# Fitting a nanobody to a bacterial dTTP/UTP pyrophosphatase

The target is a bacterial dTTP/UTP pyrophosphatase, an enzyme that cleaves pyrophosphate from these nucleotides.

Its sequence is: MDSLNLVLASASPRRRQLLASLGLACEVAPTHIDETPLPGEDPADYARRLAAEKAVAGAARHPPGRLLLAADTVVALGREILGKPADEQDAARMLRRLSGRTHEVHTAVAARQDDSTAMRLATTEVTFRSLRDSEIEAYVGSGEPLDKAGAYGIQGVAAIFVTRLSGSYSGVVGLPLCETAELLREFGVEVPGLATGGDA

The binder is a nanobody of 120 residues, which starts as: DVQLVESGGGLVQPGGSLRLSCAASGDIFRVVIMGWYRQAPGKQRELVATIGPLGSTNYADSVKGRFTISRDNAKNTVYLQMNSLRPEDTAVYYCNALKLFPRDGIRYYWGQGTLVTVSS

The two are predicted to dock like this:
């Protein structure tokens, strides 16, 4: 019954599904924050700042004692942050930028209970093969890229673009499960069925 | 490192106003959230308000509509304007800053606290 104290401060169905895959029940209570990058902000710092801001915003809306979990996922090509595309033309532009290159996906996870906060960052390198214009147009026309940073989702059809992934697959999806499990353990939450009574 | 100095606390009658200030100094690079917390006698410290680097704010339900957090980036100072004060607002108010670190992730810095007493 103690796992019912967990609040996911995210609207992402993927993050909810990833937590559910660990057997962790949660209340879903999305937060709204200003996601504008700071001038010259490093992409990893941006992801970490947004995860922290979401966790703090969530804490403001809940009674003491709730464990808030928040995350933010950022697609970066070098120092350029690739957000959600504005339209199909922008999605195609982003995919051409990613074509034949390695980019980084940063997912930060913040956990907060009362005035205690902890964080993990998972950075994953994702390599795309060269993409033909026709397959970019077909993929964009599917609608799948339009609500996703970097104009792609790795769980869908875009999986066929990926030749190499180094890091956390679940981090690219939206919640790095290894790092998340470690973070939750700091607050006394164990993955059901794998609990060992602490570090004994 | 980061030093936070609060000022502006004091004794005020119910319905009155106070303005708290918190000046940040030291190594403030990557301080990303500042805010105010309060602790009444015998209670846990609780969030009052936060403000992000671009001015985005959050408030505890108990203070919404009465308190306003703001920042002056040129002075590295955060303010809490407290209006329509109630006896329940009596507490030590702490300024807080959240700073990002590469390896440790996050660290909070706390001010010394300033006492606000709301009493007739």
């Amino acid at each position: 019954m103690d796992s019912l104290n967990l609040v996911l401060a995210s609207a992402s169905p993927r993050r909810r599904q990833l937590l559910a895959s660990l057997g962790l029940a949660c209340e879903v209570a999305p937060t709204h924050i200003d996601e504008t990058p700071l001038p010259g902000e490093d992409p990893a710092d941006y992801a970490r700042r947004l995860a922290a801001e979401k966790a703090v915003a969530g804490a403001a809306r809940h009674p003491p004692g709730r464990l808030l979990l928040a995350a933010d996922t950022v697609v970066a090509l070098g120092r350029e942050i690739l957000g959600k595309p504005a339209d199909e033309q922008d999605a195609a532009r982003m995919l051409r930028r990613l074509s034949g290159r390695t980019h980084e996906v940063h997912t930060a996870v913040a956990a907060r209970q009362d005035d205690s906060t902890a964080m993990r960052l998972a950075t994953t390198e994702v390599t795309f093969r060269s993409l033909r214009d026709s397959e970019i147009e077909a993929y964009v026309g599917s609608g799948e890229p339009l609500d996703k940073a970097g104009a792609y989702g790795i769980q869908g059809v875009a999986a066929i673009f990926v030749t190499r992934l180094s890091g956390s697959y679940s981090g690219v999806v939206g919640l790095p499960l290894c790092e998340t499990a470690e973070l939750l353990r700091e607050f006394g939450v164990e993955v059901p069925g794998l609990a060992t009574g602490g570090d004994a | 490192d980061v030093q936070l100095v609060e000022s502006g606390g004091g004794l005020v009658q119910p319905g009155g106003s106070l303005r708290l200030s918190c000046a940040a100094s030291g190594d403030i690079f990557r301080v990303v959230i500042m805010g105010w917390y309060r602790q009444a006698p015998g209670k846990q410290r609780e969030l009052v308000a936060t403000i992000g680097p671009l001015g985005s704010t959050n408030y505890a339900d108990s203070v919404k509509g009465r308190f306003t957090i703001s920042r002056d980036n040129a002075k590295n100072t955060v303010y809490l304007q407290m209006n329509s004060l109630r006896p329940e607002d009596t507490a030590v108010y702490y300024c807080n800053a959240l700073k990002l670190f590469p390896r440790d992730g996050i660290r909070y810095y706390w001010g010394q606290g300033t006492l606000v007493t709301v009493s007739s």

The site spans a helical face, the neighboring strands and nearby loops. Along the helix, the target presents charged residues (Asp45, Arg48, Arg49 and Glu53) and small nonpolar ones (Ala52, Val56, Ala57 and Ala60). The strands contribute Arg112 and the stretch from Ser116 to Leu121, while the loops supply Leu38 and Asp115.

Numbering runs sequentially along each chain, without an antibody numbering scheme. Each step mutates the working design, the best one so far, and is compared with it. All structures and binding effects here are computed rather than measured, so they may be mistaken.

## The binding loops against the helix

Step 1 is P53R+F101L, and predicted binding is greatly improved. In the binder's CDR2, Pro53 lies against the target's Leu38 and Arg49, whereas Arg53 keeps only Leu38. In CDR3, Leu101 makes the same backbone hydrogen bond to the target's Arg48 as Phe101 does. The binder's Asp104 also gains a contact with the target's Leu121.

These modest changes do not explain so large a gain, and neither mutation can be credited alone. Both enter the working design.

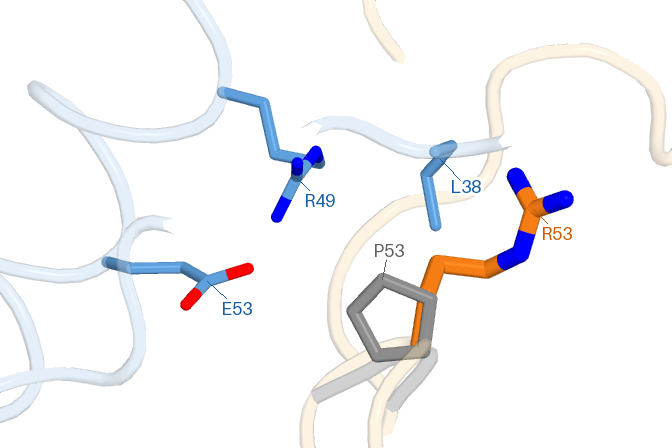
P53R near the target's Leu38, Arg49 and Glu53, with the old side chain in gray, the new one in orange and target residues in blue. Throughout, dashed lines are the polar contacts of just the one model drawn; the discussion ignores those that don't recur across predictions.

Step 2, I33V+R53G, scores far below the working design. Ile33 in CDR1 rests on the target's Ala52, Glu53 and Val56, and the shorter valine no longer reaches Ala52. Gly53 gives up the target's Leu38 and only grazes Glu53. A new hydrogen bond from the binder's Ser56 to the backbone of the target's Asp34 does not compensate. Lost packing or a floppier CDR2 could be responsible, and the pair is dropped.

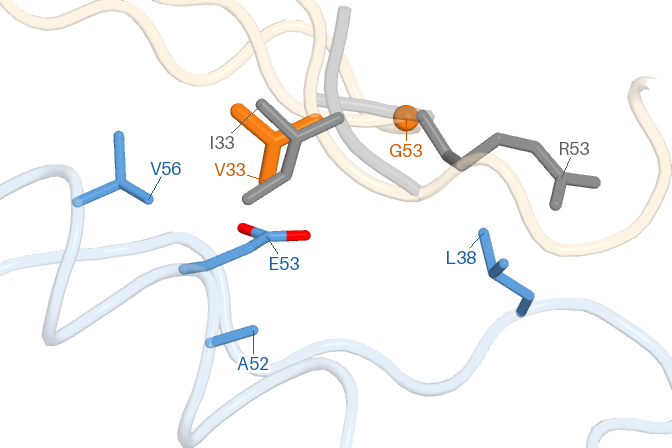
I33V+R53G with the target's Leu38, Ala52, Glu53 and Val56.

In step 3, N58D is predicted to be strongly deleterious. Asn58 in CDR2 sits against the target's Ala57. Aspartate keeps that contact, adds Ala60 and forms a salt bridge with the target's Arg61, so the contacts alone would suggest a gain. One possibility is that stripping water from a carboxylate beside the alanines costs more than the salt bridge repays. Asn58 stays.

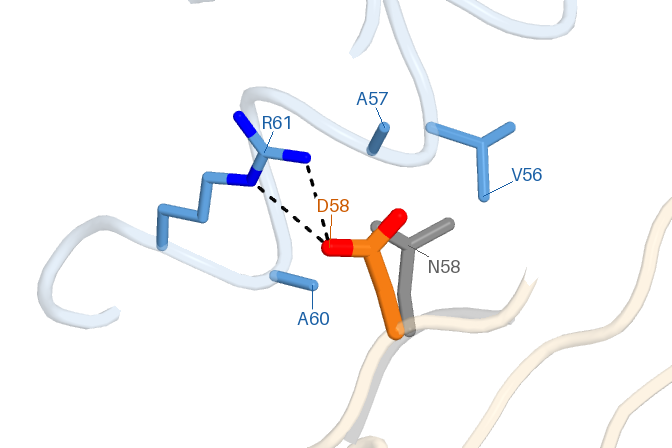
N58D beside the target's Val56, Ala57, Ala60 and Arg61.

With T50L in step 4, predicted binding is much weaker. Both threonine and leucine at this CDR2 position touch the target's Val56. Elsewhere, the binder's Ile33 loses the target's Ala52, and its Asp104 loses Leu121, although its Arg30 is no longer close to the like charge of Arg48. Leucine would seem a natural partner for valine, but its bulk may nudge the nanobody out of place. Thr50 is kept.

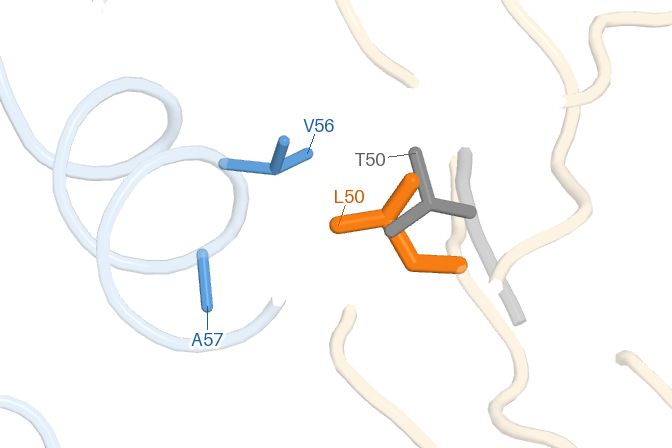
T50L next to the target's Val56 and Ala57.

Step 5 brings R30K+I33Q, which is expected to be a much weaker binder. In the working design, CDR1 uses Arg30 for a salt bridge with the target's Asp45, close to Arg48, and Ile33 for packing on the helix. The variant has no reliable modelled pose, so its contacts cannot be read. Lysine preserves the charge, which makes polar glutamine against the target's Ala52 and Val56 the likelier problem, but the two are not separated. Neither is adopted.

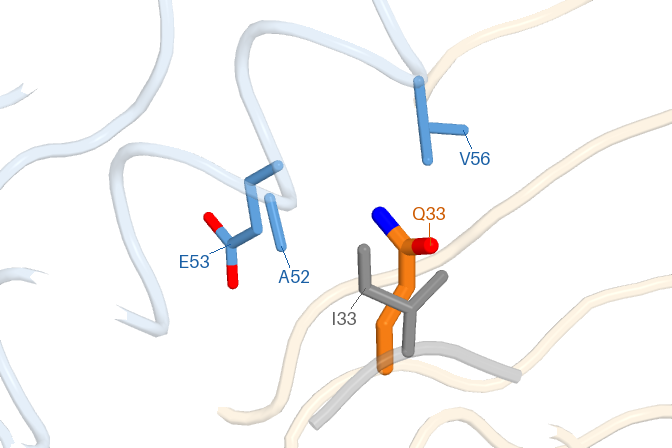
I33Q with the target's Ala52, Glu53 and Val56.

R53W+N58W, in step 6, greatly reduces predicted binding. Trp53 touches the target's Leu38 just as arginine does, and Trp58 reaches Ala60 as well as Ala57. As with Asp58, extra contact accompanies a worse result. Two large rings in CDR2 may be hard to accommodate, though the contacts do not show which one matters. The working design stands.

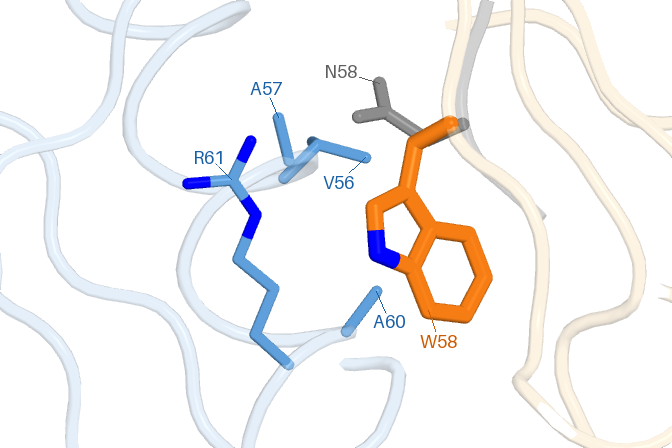
N58W against the target's Val56, Ala57, Ala60 and Arg61.

Step 7 tests I33R alone, and it scores far below the working design. Isoleucine's packing on the target's Ala52, Glu53 and Val56 gives way to a complex that cannot be modelled with confidence. Arginine could in principle pair with Glu53, but a long, charged side chain probably fits poorly on this largely nonpolar patch. That reading also fits the Gln33 variant, and Ile33 remains.

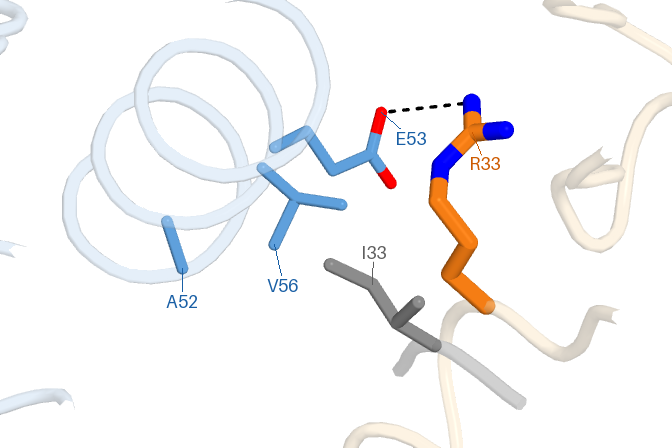
I33R by the target's Ala52, Glu53 and Val56.

## CDR3 between the strands and the helix

Step 8 is Y108D, and predicted binding is improved. Tyr108 in CDR3 hydrogen bonds to the target's Arg112 and Thr117 and leans on the latter. Aspartate keeps a hydrogen bond to Thr117 and makes a salt bridge with Arg112.

The surroundings shift too. The binder's framework residue Gln44 now touches the target's Pro64 and hydrogen bonds to Asp114. The binder's Leu98 gains the target's Thr117, while its Leu100 loses Arg49. The benefit could come from the charge pair, or from a smaller side chain letting the surfaces settle together. Y108D joins the working design.

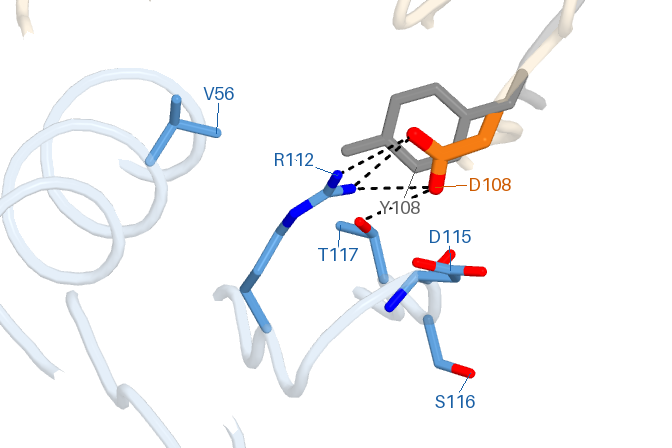
Y108D among the target's Val56, Arg112, Asp115, Ser116 and Thr117.

For Y59L+L100E, step 9, predicted binding is far weaker. Tyr59 in CDR2 only brushes the target's Ala60, while Leu100 in CDR3 lies against the target's Arg48 and Met119. No dependable pose emerges for the variant. Glutamate might seem suited to a nearby arginine, but it replaces a nonpolar partner for methionine. Losing Tyr59 could also disturb the nanobody itself, so the cause is unresolved and both mutations are discarded.

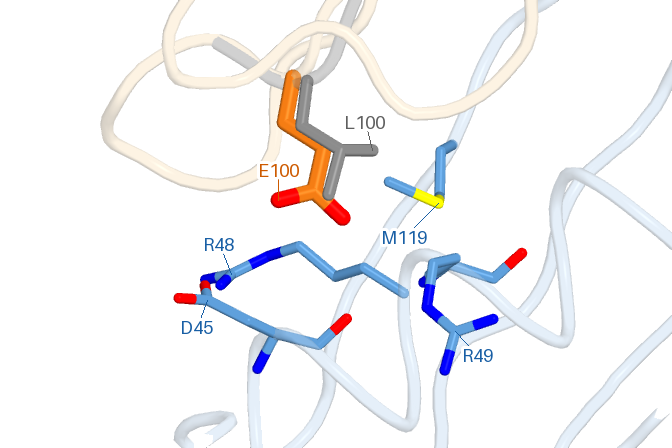
L100E with the target's Asp45, Arg48, Arg49 and Met119.

## CDR1 and CDR2 at the helix and adjoining loop

Step 10 makes I33V by itself, and predicted binding is essentially unchanged. Valine keeps the target's Glu53 but loses Ala52 and Val56, while the binder's Leu54 picks up the target's Asp34. A smaller nonpolar residue thus seems tolerable where arginine is not. This points toward Gly53, or the combination, as the trouble in step 2, although the working design has since changed at position 108. Ile33 is retained.

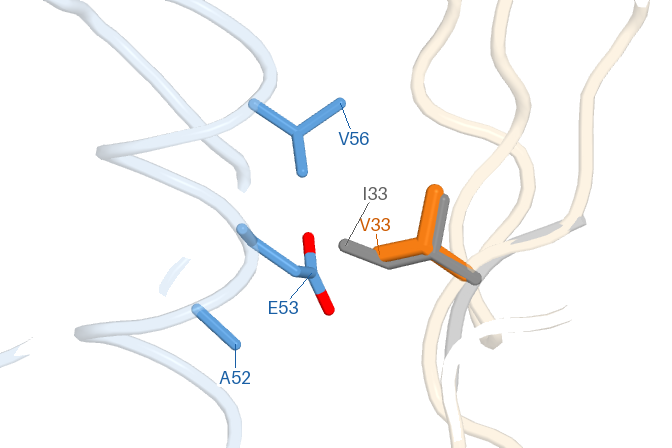
I33V alongside the target's Ala52, Glu53 and Val56.

R30G+R53T, in step 11, is predicted to be neutral. Gly30 has no lasting contact with the target, so the salt bridge to Asp45 disappears along with the repulsion from Arg48, and these may roughly cancel. Thr53 still touches the target's Leu38, suggesting that this position needs no positive charge. The binder's Leu100 regains the target's Arg49, and its Gln44 loses Pro64. The pair is not carried forward.

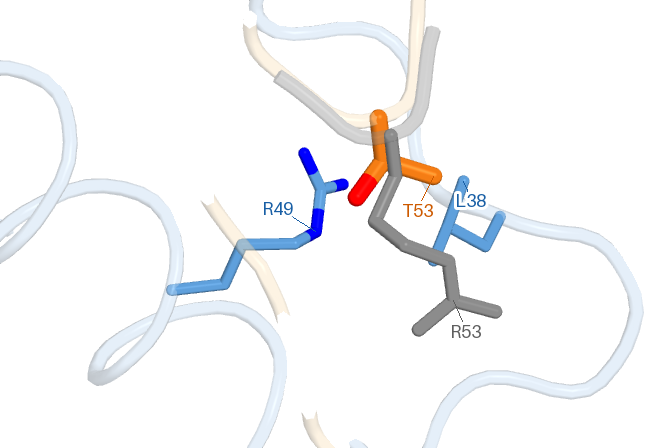
R53T near the target's Leu38 and Arg49.

## CDR3 along the strands

In step 12, D104P scores about level with the working design. Proline lies against the target's Arg120 and Leu121, as aspartate does, so the binder appears not to rely on a negative charge here. The binder's Arg103 loses its backbone hydrogen bond to the target's Arg48, and its Arg30 is no longer near that same arginine. Asp104 stays.

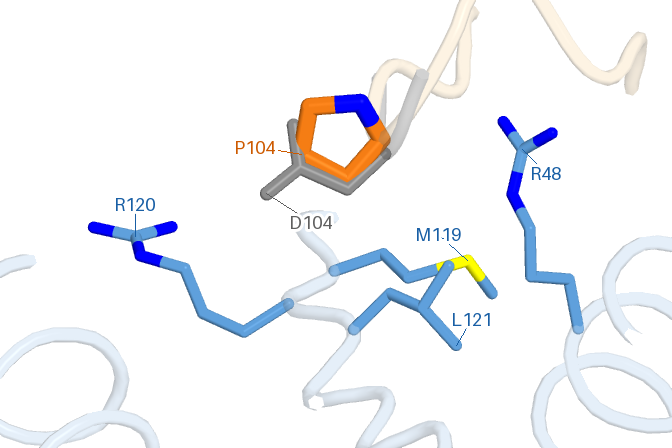
D104P with the target's Arg48, Met119, Arg120 and Leu121.

D108N, step 13, leaves predicted binding about the same. Asparagine gives up the salt bridge with the target's Arg112 and the hydrogen bond to Thr117, bonding instead to the backbone of Asp115. In the binder's framework, Tyr37 gains the target's Asp115, Gln44 loses Pro64 and Asp114, and Leu47 loses Ala60.

The salt bridge therefore looks dispensable, and the gain in step 8 may owe more to replacing tyrosine with a compact polar residue. Asp108 is kept.

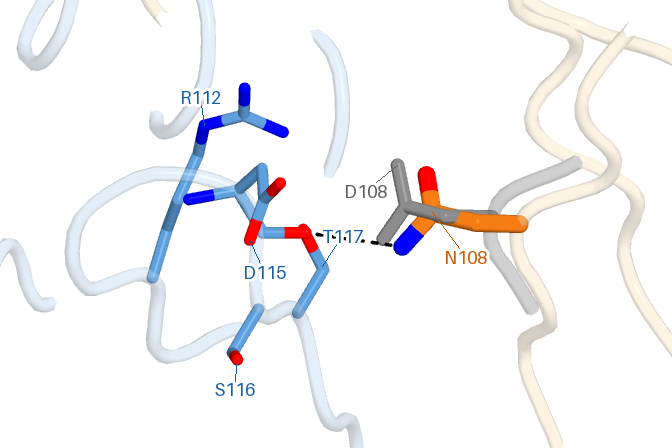
D108N beside the target's Arg112, Asp115, Ser116 and Thr117.

Step 14 combines D104A+G105Y and is also predicted to be neutral. Ala104 keeps the target's Leu121 but not Arg120. Tyr105 preserves glycine's backbone hydrogen bond to the target's Arg48, a bond that needs no particular side chain. The binder's Arg103 loses its own bond to Arg48, and its Gln44 slips off the target's Pro64. This stretch of CDR3 seems permissive, and the working design is unchanged.

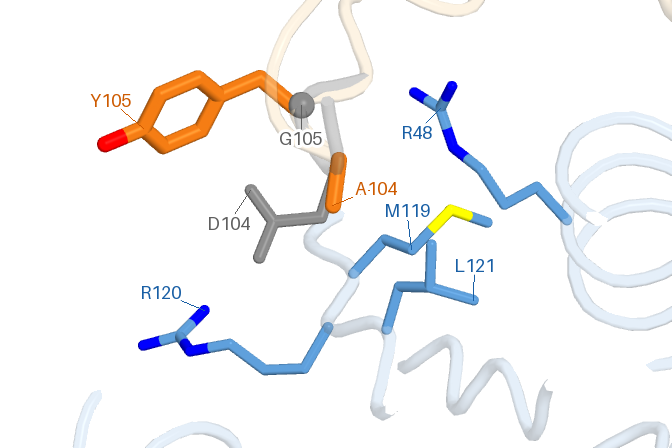
D104A+G105Y by the target's Arg48, Met119, Arg120 and Leu121.

Step 15, L100K+D108G, is expected to be a far weaker binder. It replaces the leucine that packs on the target's Arg48 and Met119, and the aspartate that engages Arg112 and Thr117. The resulting pose is too uncertain to interpret. Lysine would bring a positive charge near Arg48, while glycine offers no polar side chain and may loosen CDR3. Either could be costly, and neither is kept.

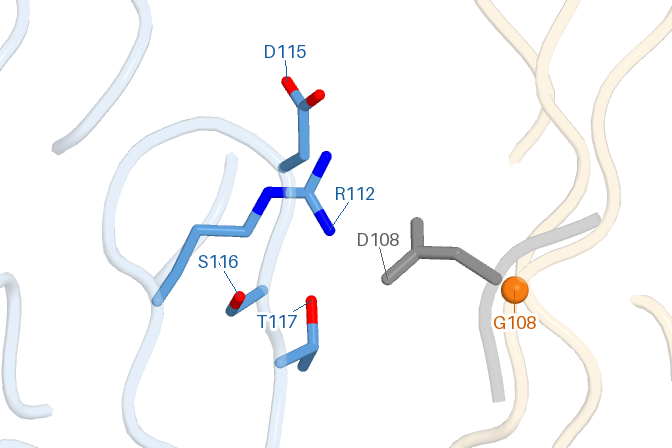
D108G, with the variant laid onto the earlier design's pose, near the target's Arg112, Asp115, Ser116 and Thr117.

## What this surface asks of a binder

The best design overall is the one from step 8, carrying P53R+F101L+Y108D. It scores far above the starting nanobody, and its interface is modelled with confidence.

Its sequence is: DVQLVESGGGLVQPGGSLRLSCAASGDIFRVVIMGWYRQAPGKQRELVATIGRLGSTNYADSVKGRFTISRDNAKNTVYLQMNSLRPEDTAVYYCNALKLLPRDGIRDYWGQGTLVTVSS

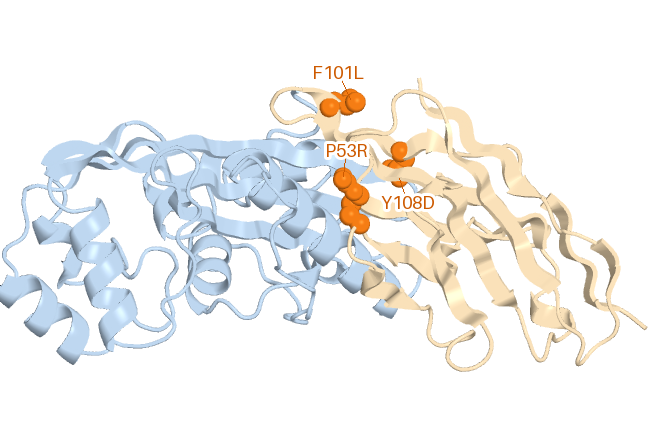
The whole final complex, with the target in pale blue, the binder in pale orange and the side chains that differ from the start as orange spheres.

Against the target's helix, the predictions favor modest, uncharged side chains. That means isoleucine or valine at binder position 33, threonine at 50 against Val56, and asparagine at 58 against Ala57. At position 53, arginine or threonine can cover the target's Leu38. The change away from proline there is predicted to help in company with Leu101, but is never tested alone.

In CDR3, the predictions favor keeping Leu100 against the target's Arg48 and Met119, with backbone hydrogen bonds to Arg48 around it. Binder position 108 does best with a compact polar residue, aspartate or asparagine, near the target's Arg112, Asp115 and Thr117. Positions 30, 104 and 105 appear more forgiving.

The clearest substitutions to avoid in the binder are arginine at 33, leucine at 50 and aspartate at 58. Glutamine at 33, glycine at 53 or 108, tryptophan at 53 or 58, and a charge at 100 are also suspect, though each appears only in a pair. On this target, the predictions favor side chains that fit the available space over ones that merely add a contact or a salt bridge.